Biochemist: The target is a Paenibacillus phage ABA sandwich domain-containing protein: MTYTVEQIRQQPAGEQLDARLASAFGWEHYFAKTGIVVKRQDGKTFHAHLSTTWSGMELVVEEMRAEYSLELSVPGKRYGDRWAARFGIYSEHAFAETAPHAVAIAALLALKGETA

The starting binder is a nanobody, numbered sequentially along its chain: EVQLVESGGGLVQPGGSLRLSCAASGVTYSDNIMGWFRQAPGKGREFVATHVIFEGIRRTNYADSVKGRFTISRDNAGNSVYLQMNSLRAEDTAVYYCLFQPIIRGIVDVDNKYWGQGTQVTVSS

Where do they meet?

Structural biologist: The binder's CDR2 covers the target's helical residues R20, S23, A24 and F25, reaching E63 and L111. CDR3 follows the target strand containing E28 and H29. All structures and binding effects here are computed, not measured.

Biochemist: Binder R59, in CDR2, touches target F25 and forms salt bridges with E63 and E67. V110, in CDR3, touches target E28. Does the R59W, V110A mutant lose affinity?

Structural biologist: Yes, a large loss is predicted, with no reliable pose. Tryptophan cannot replace those salt bridges, though either substitution could be responsible.

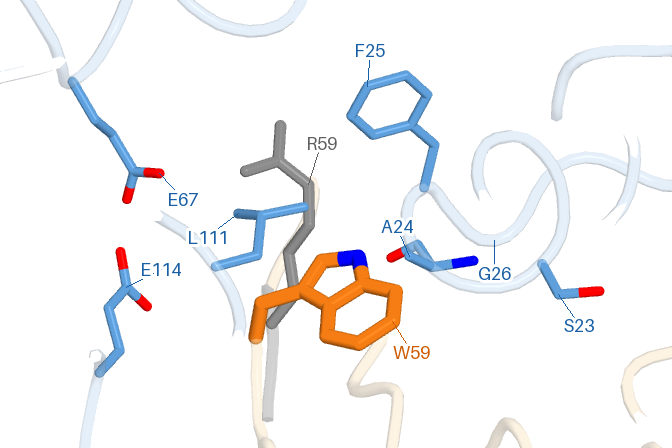
R59W overlaid on the starting pose near target F25, E67 and L111, with the old side chain gray, the new orange and the target blue. The close-ups each come from a single predicted structure, whose polar contacts are dashed; the description keeps to bonds found in a majority of the models.

Biochemist: E55 in CDR2 pairs with target R20, and I107 in CDR3 rests on target H29 and F31. Is E55L with I107V predicted to bind better?

Structural biologist: No, far worse, without a credible placement. Lost charge pairing and a shorter side chain may both contribute.

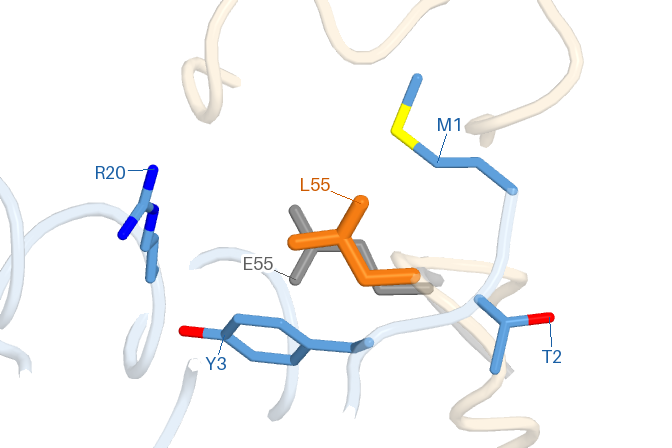
E55L beside target Y3 and R20.

Biochemist: R58 in CDR2 grazes target E114. What would you expect from R58M?

Structural biologist: Probably weaker binding. Methionine meets target T115, while binder V108 loses target W27. That distant change has no obvious explanation.

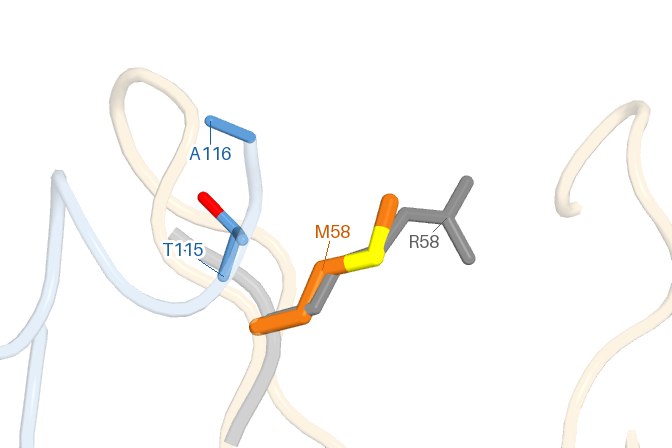
R58M beside target T115 and A116.

Biochemist: Neither I53 in CDR2 nor R105 in CDR3 has a steady target contact. How would you classify I53P with R105N?

Structural biologist: As strongly affinity-reducing in the prediction, with no dependable pose. Contacts don't explain it, but proline might distort CDR2.

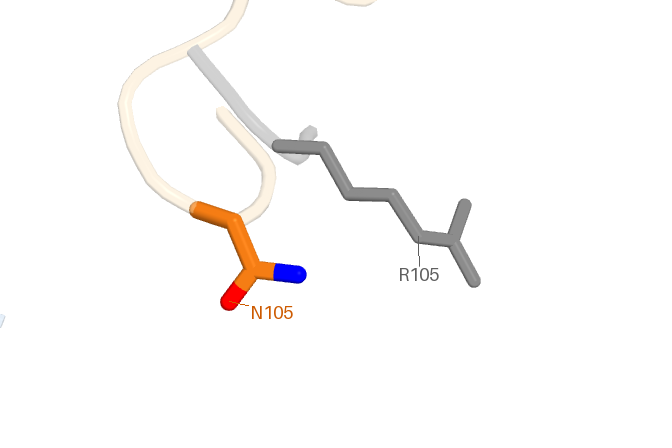
R105N overlaid on the starting pose, with no target residue close enough to draw.

Biochemist: F54 in CDR2 lies against target R20, S23 and A24. Does F54S improve affinity?

Structural biologist: No, predicted affinity is much poorer, and the pose becomes uncertain. Serine is probably too small and polar to cover that helix surface.

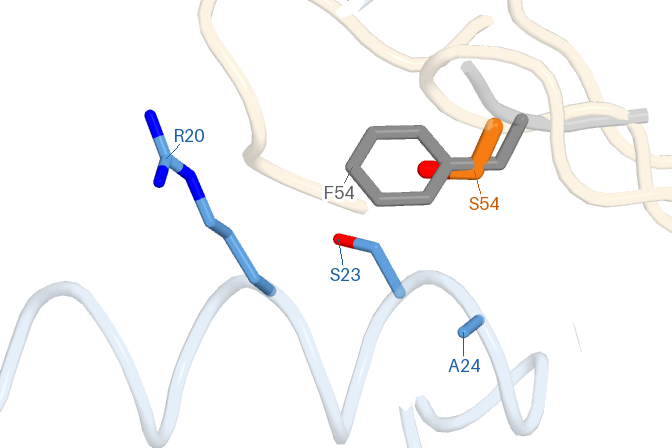
F54S beside target R20, S23 and A24.

Biochemist: Take R59A, I107L, D109G and K113N. Besides the R59 and I107 contacts, CDR3's D109 brushes target H29 and its K113 pairs with target E28. Is the interaction reinforced?

Structural biologist: No, likely badly undermined, with no convincing complex. Removing positive charges that face glutamates is a plausible cause, though nothing is isolated.

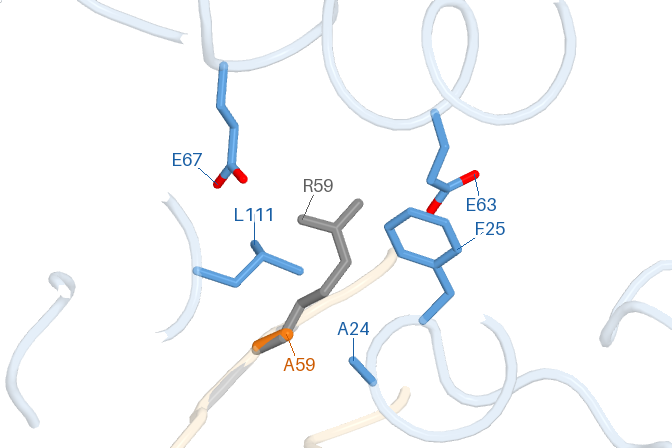
R59A overlaid on the starting pose near target F25, E63 and E67.

Biochemist: Now F54S, E55Y, I57A and I103L. The first two positions meet target R20, CDR2's I57 touches target L111 and K112, and CDR3's I103 skims target S23. Is affinity lost?

Structural biologist: Yes, heavily, the prediction says, and no pose is trustworthy. F54S did that alone, so the others cannot be judged.

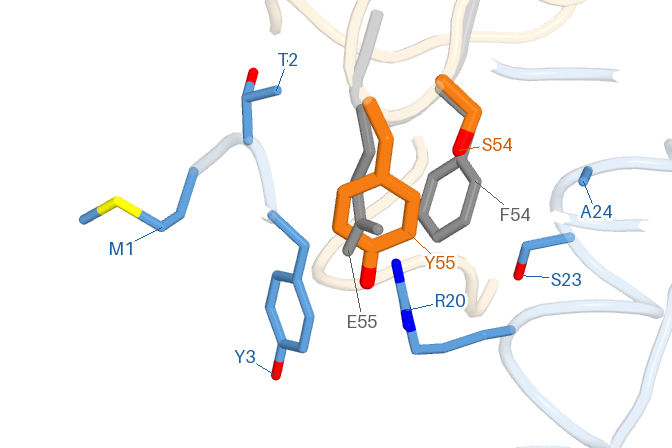
E55Y and F54S overlaid on the starting pose near target Y3, R20 and A24.

Biochemist: V110 sits against target E28. Is V110P the better binder?

Structural biologist: Yes, predicted better, so it becomes the working design. Proline keeps the E28 contact, and binder R58 gains target T115. Proline may hold CDR3 in a suitable shape.

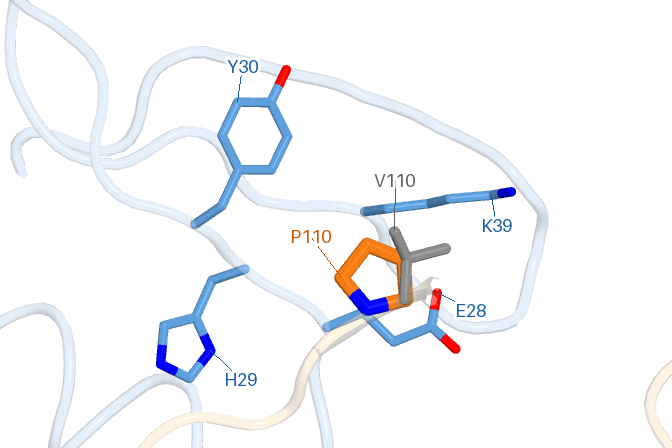
V110P beside target E28, H29 and Y30.

Biochemist: What should I33V, T50L, Q101K and R105G do together? CDR1's I33 touches target G26, CDR2's T50 grazes target Q41, CDR3's Q101 hydrogen-bonds to target E28, and R105 has no steady partner.

Structural biologist: Probably strengthen binding, and all are carried forward. K101 forms a salt bridge with target E28 and a hydrogen bond to the G26 backbone. L50 settles against target Q41, V33 eases off G26, and G105 stays free. Binder V52 gains target A24, while N61 loses its bond to target F25. The added charge pairing and packing may help, but neither earns sole credit.

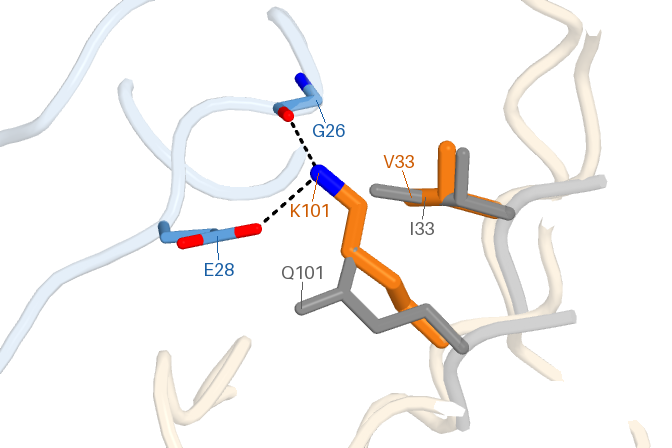
Q101K and I33V beside target G26 and E28.

Biochemist: I103 only skims target S23. How does I103E classify?

Structural biologist: Affinity-reducing, as modelled. Glutamate hydrogen-bonds to S23, but binder G106 loses its own bond there, and K101 loses both its salt bridge and its backbone hydrogen bond. The new acid may compete with the target for that lysine.

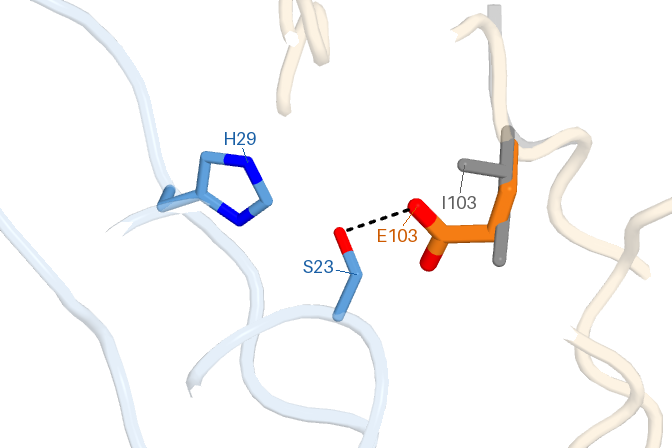
I103E beside target S23 and H29.

Biochemist: I57 touches target L111 and K112, while R59 now engages the target's F25 backbone, E63 and L111. Does I57V with R59Y beat the working design's affinity?

Structural biologist: No, computed affinity is far poorer, with no reliable arrangement. Every mutant lacking R59 has fared this way, suggesting its charge and reach matter, although each carried other substitutions.

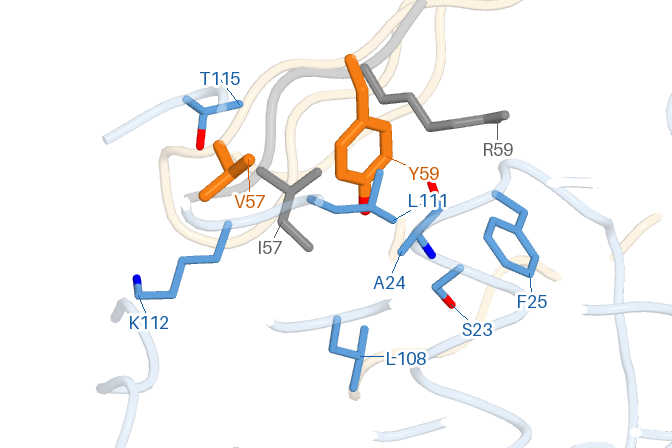
R59Y and I57V overlaid on the working design's pose near target F25, L111 and K112.

Biochemist: Consider L50K, F54L, G56L and G106A. L50 touches target Q41, F54 covers the helix, and the backbones of G56 in CDR2 and G106 in CDR3 bond to target T115 and S23, respectively. Is binding reinforced?

Structural biologist: No, likely undermined. K50 bonds to the target's F25 backbone, L54 keeps the helix contacts, L56 reaches target Y3 through V5, and A106 adds target A19 and R20. However, both L50 and framework F47 lose their packing against target Q41. Bulk replacing the glycines may shift the loops, so extra contacts need not help.

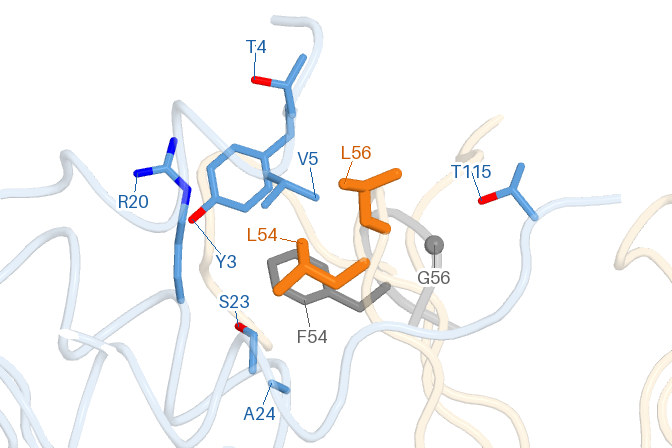
G56L and F54L beside target Y3, V5, R20 and A24.

Biochemist: D109 makes only glancing contact with target H29. Does D109V lose affinity?

Structural biologist: No, predicted affinity is preserved, and the working design stays. Valine lightly touches target E28 and H29, while binder P110 shifts from E28 to H29. The aspartate seems dispensable.

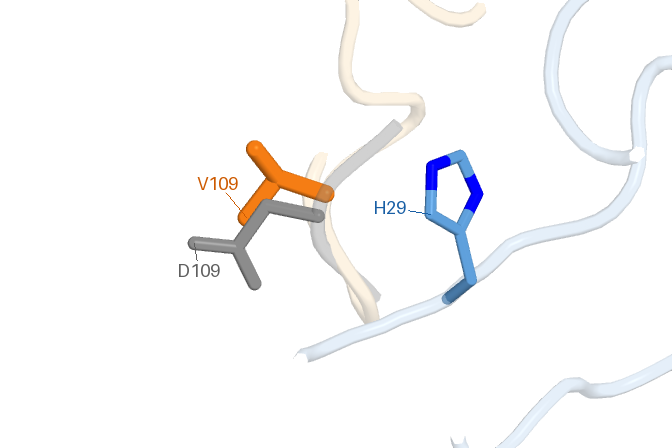
D109V beside target H29.

Biochemist: E55 now touches target Y3 as well as pairing with R20. Is E55F the better binder?

Structural biologist: No, predicted worse. Phenylalanine lies against Y3 and adds a backbone hydrogen bond, but that apparently cannot repay the lost salt bridge. The earlier mutants without E55 also lacked that charge.

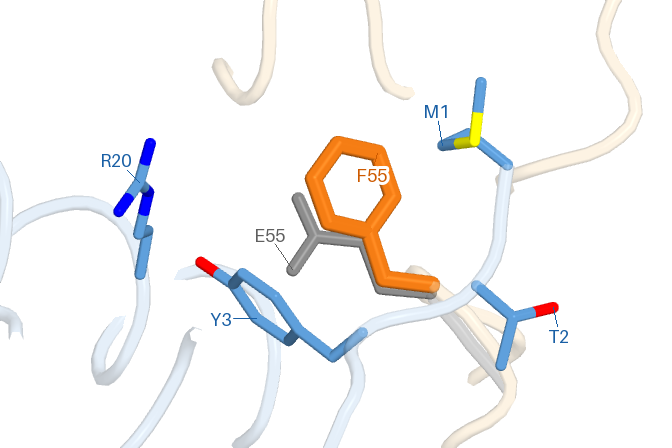
E55F beside target Y3 and R20.

Biochemist: What would F54Y do, given the ring's place on target R20, S23 and A24?

Structural biologist: Probably nothing to binding strength, so F54 stays. Tyrosine keeps those contacts, though binder I57 loses target K112. Unlike serine, it retains the broad ring this surface seems to favor.

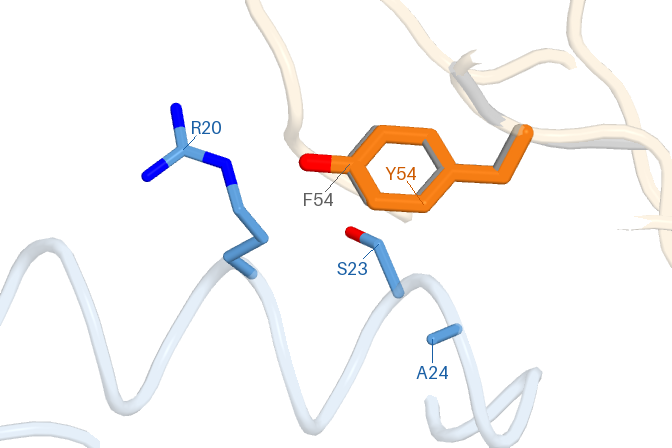
F54Y beside target R20, S23 and A24.

Biochemist: D31 in CDR1 has no steady partner, and D109 brushes target H29. How would you classify D31E with D109S?

Structural biologist: Affinity-enhancing, by prediction, and both are kept. E31 just reaches target M1, and S109 skims target E28 and H29. Such light contacts explain little. Removing an acid near E28 could help, but D109V did that without benefit.

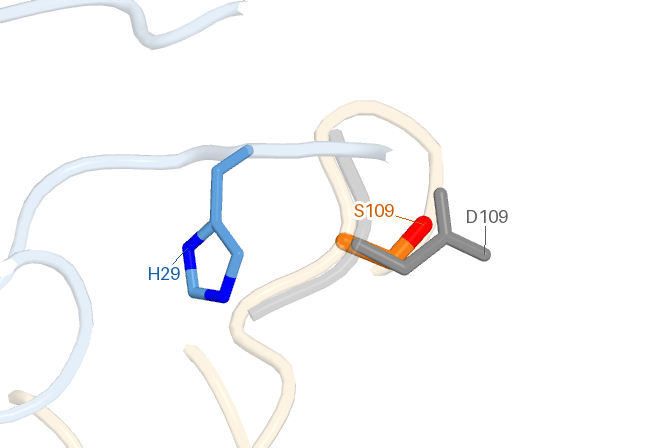
D109S beside target H29.

Biochemist: Which design is best overall?

Structural biologist: That mutant, carrying D31E, I33V, T50L, Q101K, R105G, D109S and V110P. It is predicted to bind far better than the start, with a confidently modelled interface: EVQLVESGGGLVQPGGSLRLSCAASGVTYSENVMGWFRQAPGKGREFVALHVIFEGIRRTNYADSVKGRFTISRDNAGNSVYLQMNSLRAEDTAVYYCLFKPIIGGIVSPDNKYWGQGTQVTVSS

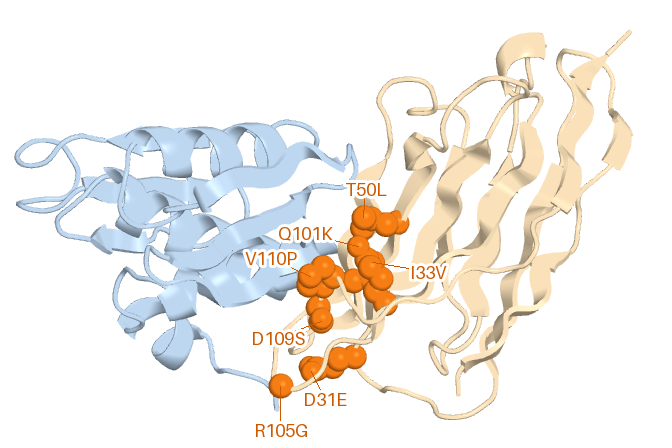
The final complex, with the target pale blue, the binder pale orange and substituted side chains as orange spheres.

Biochemist: So what does this target want from a binder?

Structural biologist: In CDR2, the predictions favor an aromatic ring at 54 over the target's R20 to A24 surface, an acid at 55 for target R20, and arginine at 59 for target E63. Hydrophobic L50 and I57 meet target Q41 and L111, though neither was changed alone.

In CDR3, they favor lysines at 101 and 113 around target E28, and proline at 110. Nonpolar I107 and V108 lie along the target strand, with V108 bonding backbone to backbone with H29. Position 109 is tolerant.

They disfavor serine at 54, methionine at 58, an acid at 103, and trading salt bridges for hydrophobic contact. Proline at 53 and larger residues at 56 and 106 are also suspect, although they appeared only in combinations.